# Single replacements in a minibinder against an IS200/IS605 family transposase

The target is an IS200/IS605 family transposase from Chloroflexota.

Target sequence: MPFWRNYYHIVWATKNREPFITPTIEPRLFAYIVRKSAELGAYVYAIDGWTEHTHAVAAIPPHVAVSHWVKTIKGASSHDLNQQGLPSHFAWQRGYGVLTLGQR

Starting binder sequence: DKYLERIKRYIEIIDEKLDYLREKVKERGDDDFKKKLKRLEKFFQAIMKRVEKLLRENPSLYVRAENALKFFLTVVNIFLFND

In silico complex, binder last:
């Protein structure tokens, strides 16, 4: 397989931009996203955010669509938080923003 | 204050790297590259607004301001390496 360079800035928000991401749950959420990304073969270079959004810098292999990566981490992370009551109604907003990183 | 010194240094480094990208845009003339740089600069403006707000509110939030800049520096570095 030839060399690939697929780097992205991806951003997504909580449902209705509700401030669900408290300082207490933030480290759990970020660690979960990084771990789930690795299961897809992606590498998260950086993750940050605020109470109503999260964004990441990631390398995603060419056989994994960015939309699939987003759907997987959003679905798995919301389920994890719901199961723990953090809160039980935690939800992400539909959609995401993406910028492909590079001069080309 | 150690946080404030690091924040200033991160801003200076980011500014230098963005200046380099601006010169590359002039050299290449690529419309796609120009559009991506505009989005990156708009993103930096948003980062700086957040940093300024955090620094005004409480010294306990200086670490979050530093983290926002470190995140953005990661974006810029990848942009530079992925030519």
């Amino acid at each position: 397989m030839p060399f690939w360079r697929n780097y992205y800035h991806i951003v997504w928000a909580t449902k209705n931009r509700e401030p669900f991401i408290t300082p207490t749950i933030e480290p759990r959420l970020f660690a979960y996203i990084v771990r789930k990304s690795a299961e897809l073969g992606a590498y998260v270079y950086a993750i940050d955010g605020w109470t109503e959004h999260t964004h990441a810098v990631a390398a995603i292999p060419p056989h994994v669509a960015v939309s699939h990566w987003v759907k997987t981490i959003k679905g798995a992370s919301s389920h994890d938080l719901n199961q723990q009551g953090l809160p039980s109604h935690f939800a992400w907003q539909r959609g995401y923003g993406v910028l492909t990183l590079g001069q080309r | 204050d150690k946080y404030l010194e690091r924040i200033k240094r991160y801003i200076e480094i980011i500014d230098e790297k963005l200046d380099y990208l601006r010169e590359k845009v002039k050299e290449r003339g690529d419309d796609d590259f120009k559009k991506k740089l505009k989005r990156l600069e708009k993103f930096f403006q948003a980062i700086m607004k957040r940093v300024e707000k955090l620094l005004r509110e409480n010294p306990s939030l200086y670490v979050r301001a530093e983290n926002a800049l470190k995140f953005f520096l990661t974006v810029v570095n990848i942009f530079l390496f992925n030519d």

All structures and changes in binding described here are computational predictions, not measurements.

## D83N

The binder's terminal loop residue, D83, rests against target Q103. With D83N in place, the binder is predicted to bind the target more readily. N83 hydrogen-bonds to the backbone of target L101, and binder K36 to that of target T100, although binder N82 loses a backbone bond with target Q103. The amide, which unlike aspartate can donate a hydrogen bond, may suit the target's backbone better. This variant becomes the parent sequence.

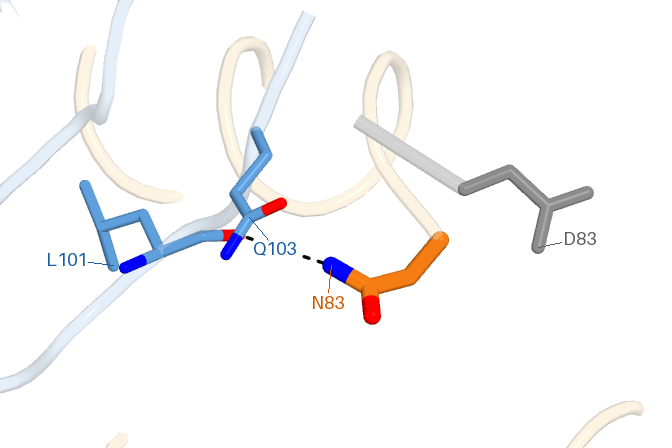
D83N beside target L101 and Q103, with the old side chain gray, the new one orange and target residues blue. The close-ups each come from a single predicted structure, whose polar contacts are dashed; some don't hold up in repeat predictions, and the text doesn't count them.

## F79Y

F79, in binder helix 3, packs against target L101. Following F79Y, predicted binding is much weaker. Y79 still meets L101, but binder K36 and R39 lose hydrogen bonds to the target backbone, and binder L40 leaves target L99. Accommodating the hydroxyl may disturb these helix 2 contacts.

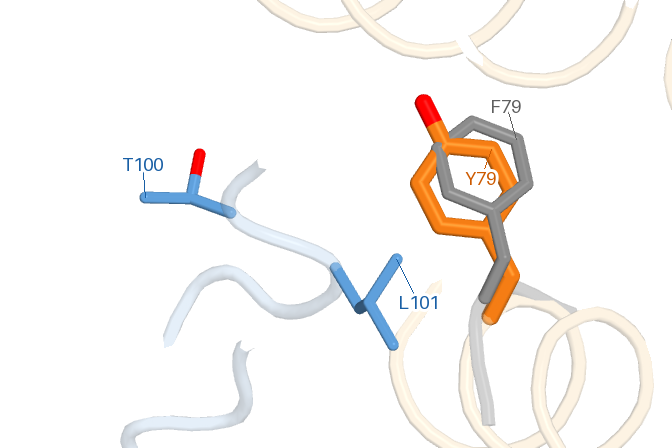
F79Y with target T100 and L101.

## T74M

T74, in binder helix 3, sits against target A46 and V57. The modelled T74M complex is less tight than that of the parent sequence. M74 touches target Y45 and A46 but loses V57, suggesting that a long side chain fits this spot poorly.

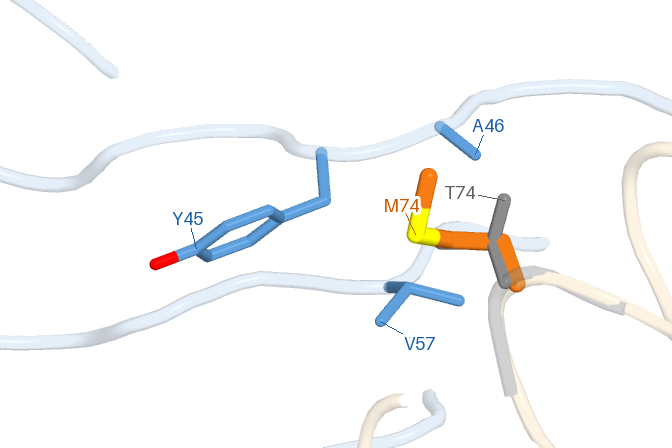
T74M with target Y45, A46 and V57.

## F79W

This replacement enlarges the ring of binder F79, which contacts target L101. Its predicted effect on binding is negative. W79 only grazes L101, and binder K36 and L40 lose contact with target L99. The indole is probably too bulky to settle here.

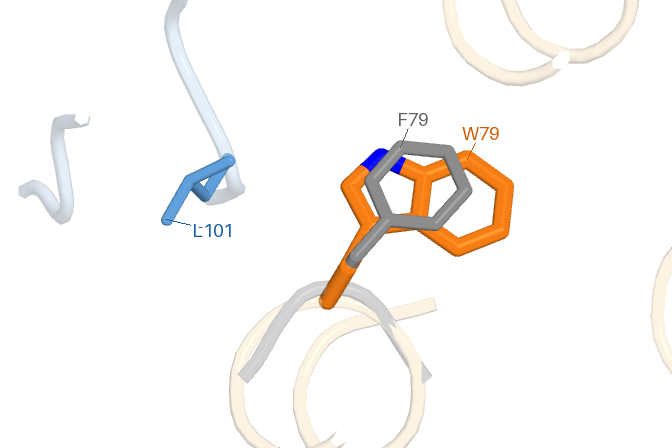
F79W with target L101.

## F81Y

F81, in binder helix 3, lies against target R104 and hydrogen-bonds to it through the binder backbone. The F81Y variant is predicted to bind about as well as the parent sequence and is not retained. Y81 has no persistent target contact, so the lost interactions probably contribute little.

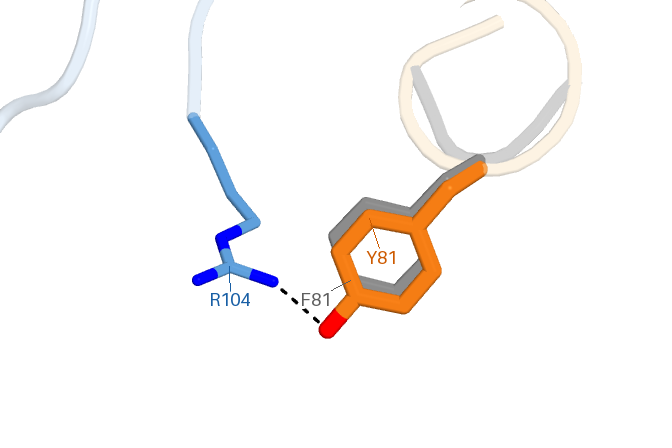
F81Y with target R104.

## R64V

R64, in binder helix 3, forms a salt bridge with target E26 and leans on target W50. Computed binding deteriorates sharply after R64V. Valine still touches W50 but cannot pair with E26, which points to the salt bridge as the main loss.

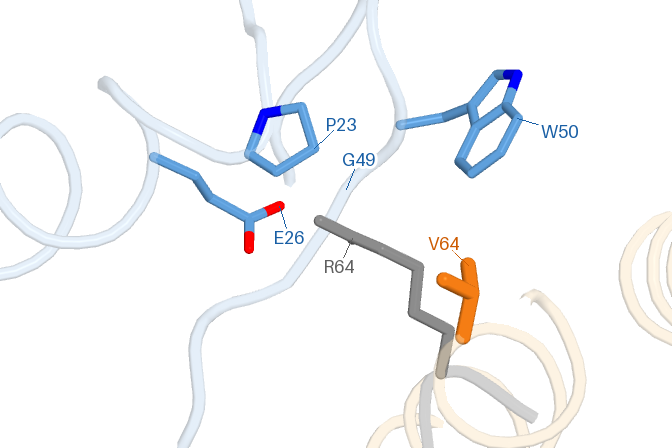
R64V with target P23, E26, G49 and W50.

## R50I

R50, in binder helix 2, lies against target W50. Carrying R50I, the binder is expected to bind far less readily. The variant cannot be placed reliably on the target, so its contacts offer no explanation.

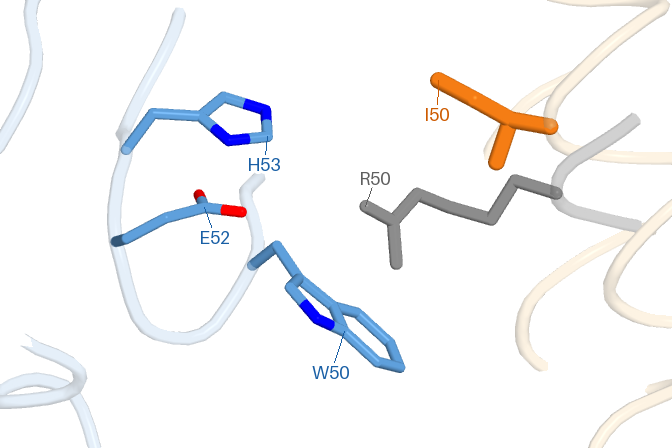
R50I with target W50, E52 and H53.

## F43L

F43, in binder helix 2, contacts target H9. Following F43L, the binder is predicted to bind more strongly. L43 touches the same histidine, so the contacts do not explain the gain; a smaller aliphatic side chain may simply fit more easily. F43L joins D83N in the parent sequence.

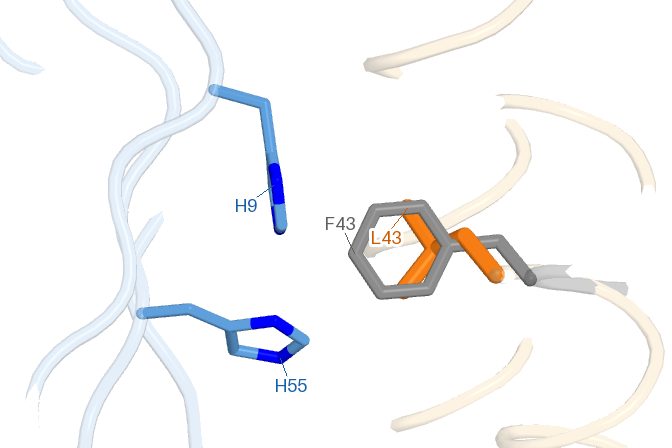
F43L with target H9 and H55.

## R50L

In the new parent sequence, binder R50 contacts target W50 and hydrogen-bonds to target H53. The R50L complex is modelled as far less tight. Leucine keeps the W50 contact but loses the hydrogen bond, and a new bond from the backbone of binder A68 to target D48 does not compensate. Together with R50I, this suggests a need for arginine's reach and polar tip.

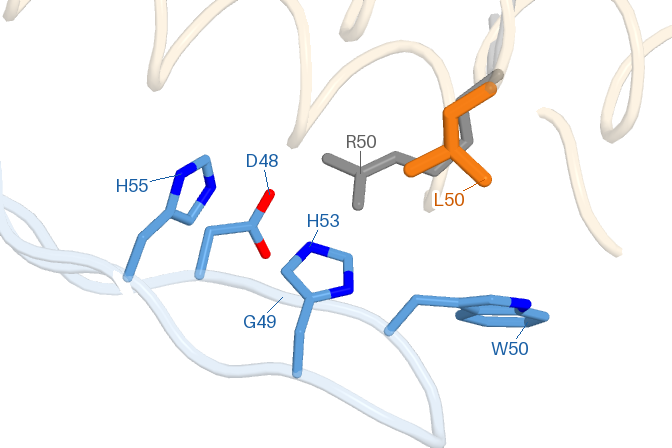
R50L with target D48, W50 and H53.

## V75L

V75, in binder helix 3, touches target L101. The computed effect of V75L on binding is neutral, and valine stays. L75 additionally reaches target H9 and V57, while binder L43 loses its H9 contact, so the gain and loss may cancel.

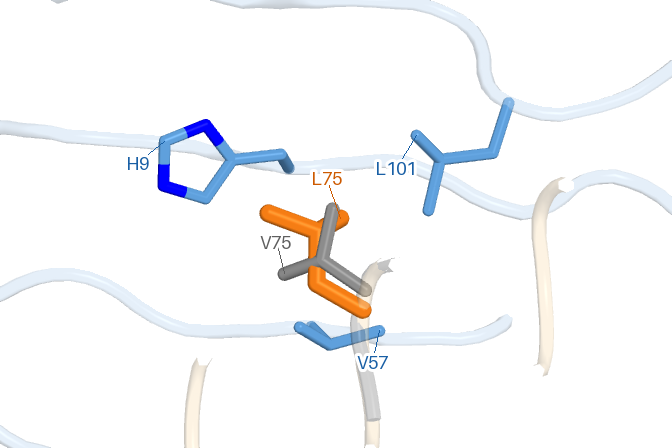
V75L with target H9, V57 and L101.

## F79L

Here an aliphatic side chain replaces the ring that binder F79 presents to target L101. The F79L variant is expected to bind about as well as the parent sequence and is not adopted. L79 maintains the contact, suggesting that nonpolar packing matters more than aromaticity.

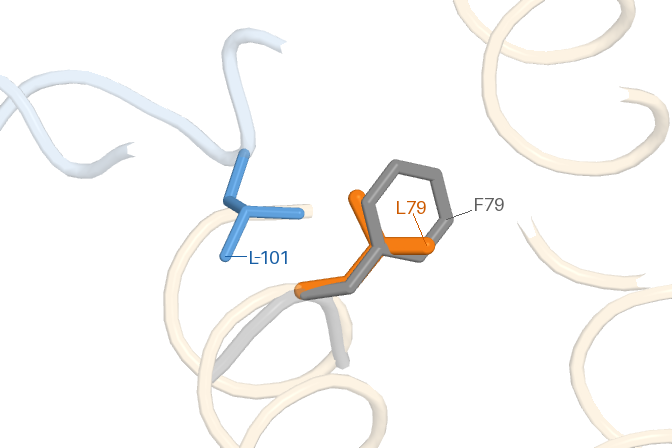
F79L with target L101.

## F79D

This replacement introduces a negative charge where binder F79 meets target L101. Predicted binding deteriorates after F79D. D79 still touches L101 and hydrogen-bonds to the backbone of target G102, and other bonds form to target D48 and G49. However, binder R39 loses its bond to target V98, and binder L54 and R64 leave target W50. These losses, with a charge beside leucine, probably outweigh the new bonds.

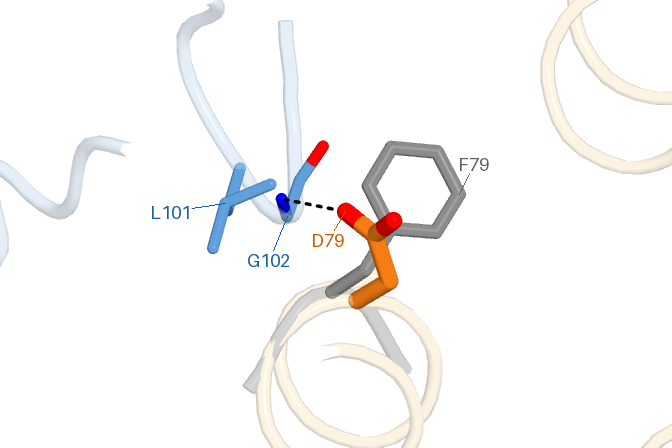
F79D with target L101 and G102.

## R64L

Binder R64 still pairs with target E26 and contacts target W50. With R64L, the binder is predicted to engage the target far less readily. Its position on the target is uncertain, but the result agrees with R64V: a hydrophobic side chain seems unable to stand in for the charge.

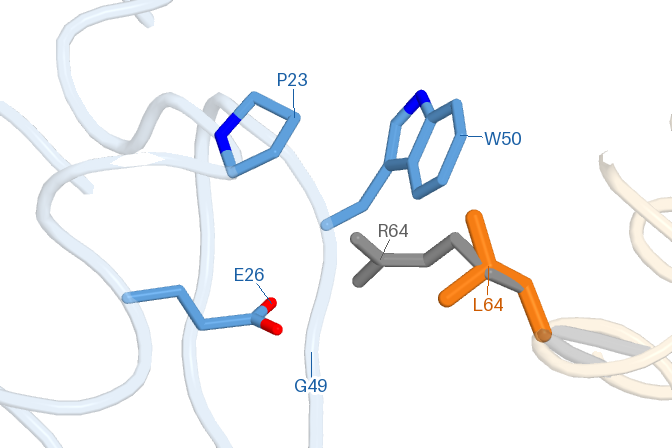
R64L laid onto the pose of the parent sequence, with target P23, E26, G49 and W50.

## T74V

Valine exchanges a hydroxyl for a methyl group on binder T74, which contacts target A46 and V57. Following T74V, modelled binding is about as strong as before, and threonine is kept. V74 preserves both contacts, so the shared compact, branched shape appears to matter more than the hydroxyl.

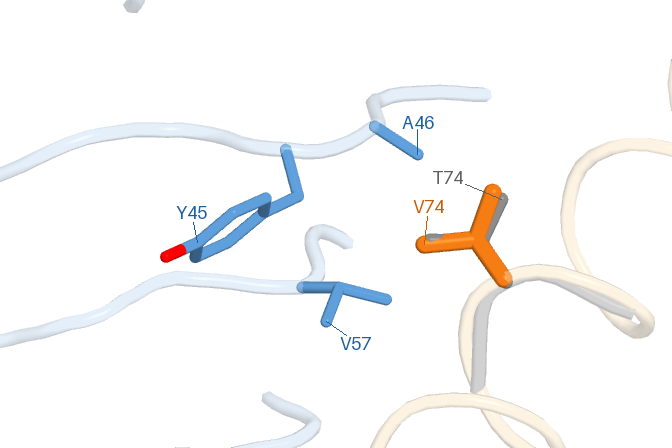
T74V with target Y45, A46 and V57.

## V63A

V63, in binder helix 3, makes no lasting contact with the target. The V63A complex is predicted to be about as tight as that of the parent sequence, which stays unchanged. A63 does not engage the target either, probably explaining the tolerance.

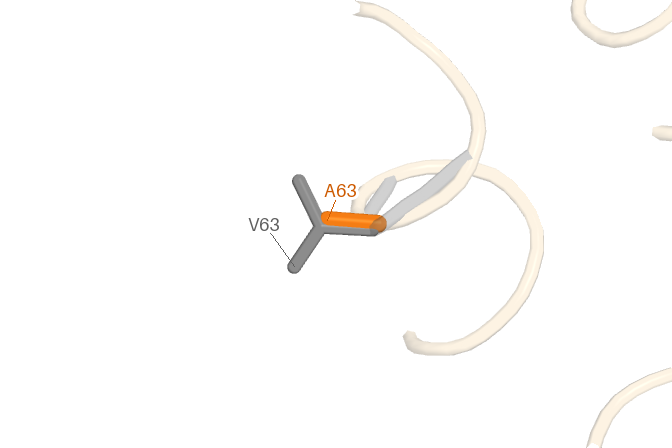
V63A, with no target residue near enough to be drawn.

## T74G

This replacement removes the side chain that binder T74 sets against target A46 and V57. Its predicted effect on binding is strongly negative. G74 holds neither contact, although binder R50 gains a hydrogen bond to the backbone of target G49. Glycine likely leaves a gap and may also destabilize the helix.

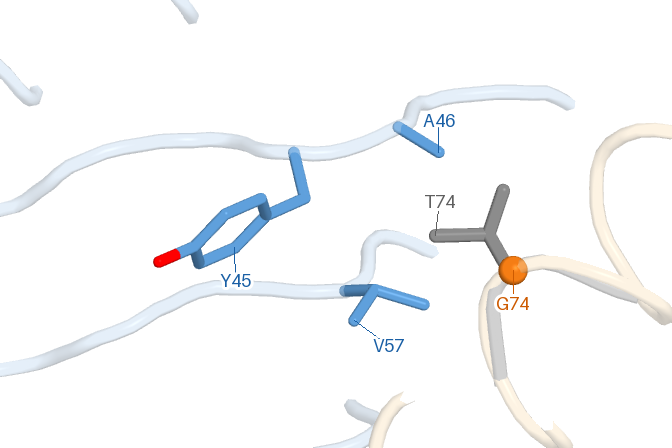
T74G with target Y45, A46 and V57.

## F81L

In the current parent sequence, binder F81 has no stable target contact. The F81L variant is computed to bind about equally well and is not carried forward. L81 only brushes target R104, which, like the F81Y result, suggests a peripheral position.

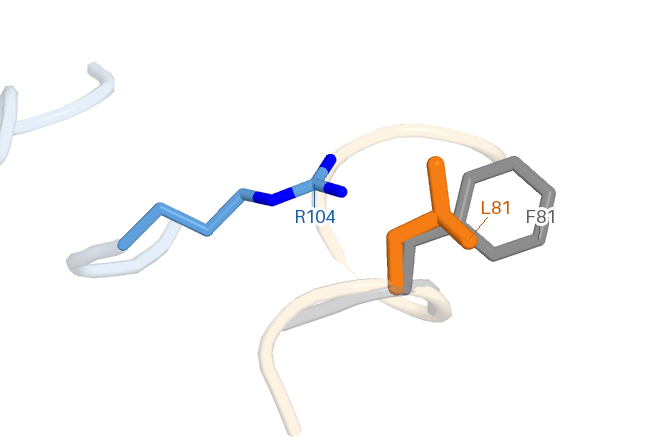
F81L with target R104.

## K36N

K36, in binder helix 2, rests on target L99. Predicted binding remains comparable after K36N, and lysine is retained. N36 keeps the contact, and binder N82 gains a hydrogen bond to the backbone of target L101. A positive charge seems unnecessary here.

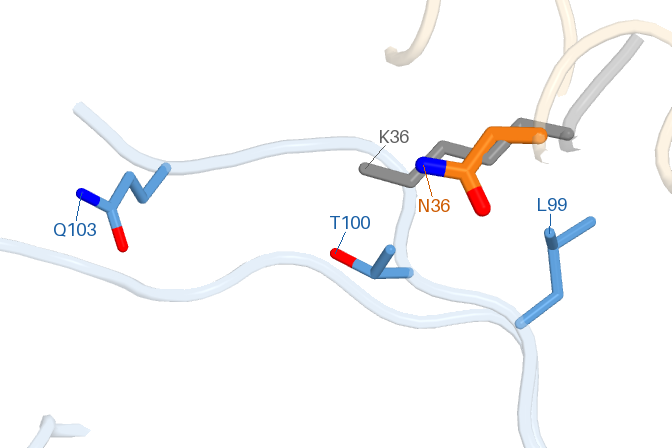
K36N with target L99, T100 and Q103.

## F43L/D83N and the target's preferences

The best design is F43L/D83N. Its interface is modelled with confidence, and it is predicted to bind far better than the starting binder.

Final binder sequence: DKYLERIKRYIEIIDEKLDYLREKVKERGDDDFKKKLKRLEKLFQAIMKRVEKLLRENPSLYVRAENALKFFLTVVNIFLFNN

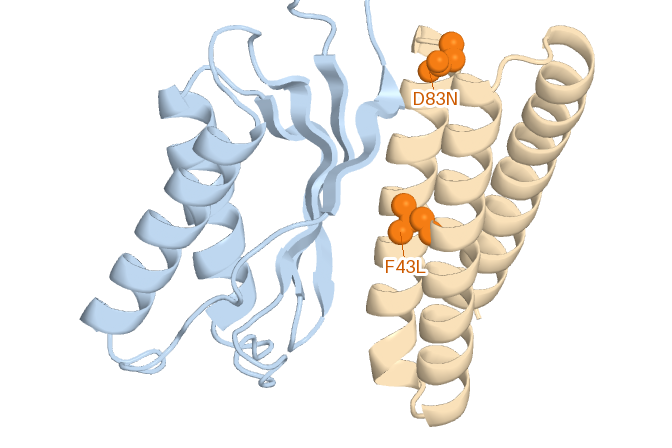
The final complex, with the target pale blue, the binder pale orange and the F43L/D83N side chains as orange spheres.

The predictions favor arginine at binder positions 50 and 64. Both lie against target W50, with R50 hydrogen-bonding to target H53 and R64 pairing with target E26. Every hydrophobic replacement tried at either position carries a large predicted cost.

Along the target's strands, the predictions favor closely fitted, largely nonpolar side chains. Binder position 74 suits threonine or valine against target A46 and V57, whereas methionine and especially glycine are disfavored. Position 79 suits phenylalanine or leucine against target L101, but not tryptophan, aspartate or, above all, tyrosine. Leucine is preferred to phenylalanine at position 43, beside target H9. Binder F71 and I78 also pack broadly on these strands, although no variant tests them.

At the binder's terminus, asparagine is favored over aspartate and bonds to the target backbone. Binder positions 36, 63, 75 and 81 tolerate the replacements tried without predicted gain. Overall, the predictions favor preserving both arginines and the fitted nonpolar face, and avoiding new contacts that come at their expense.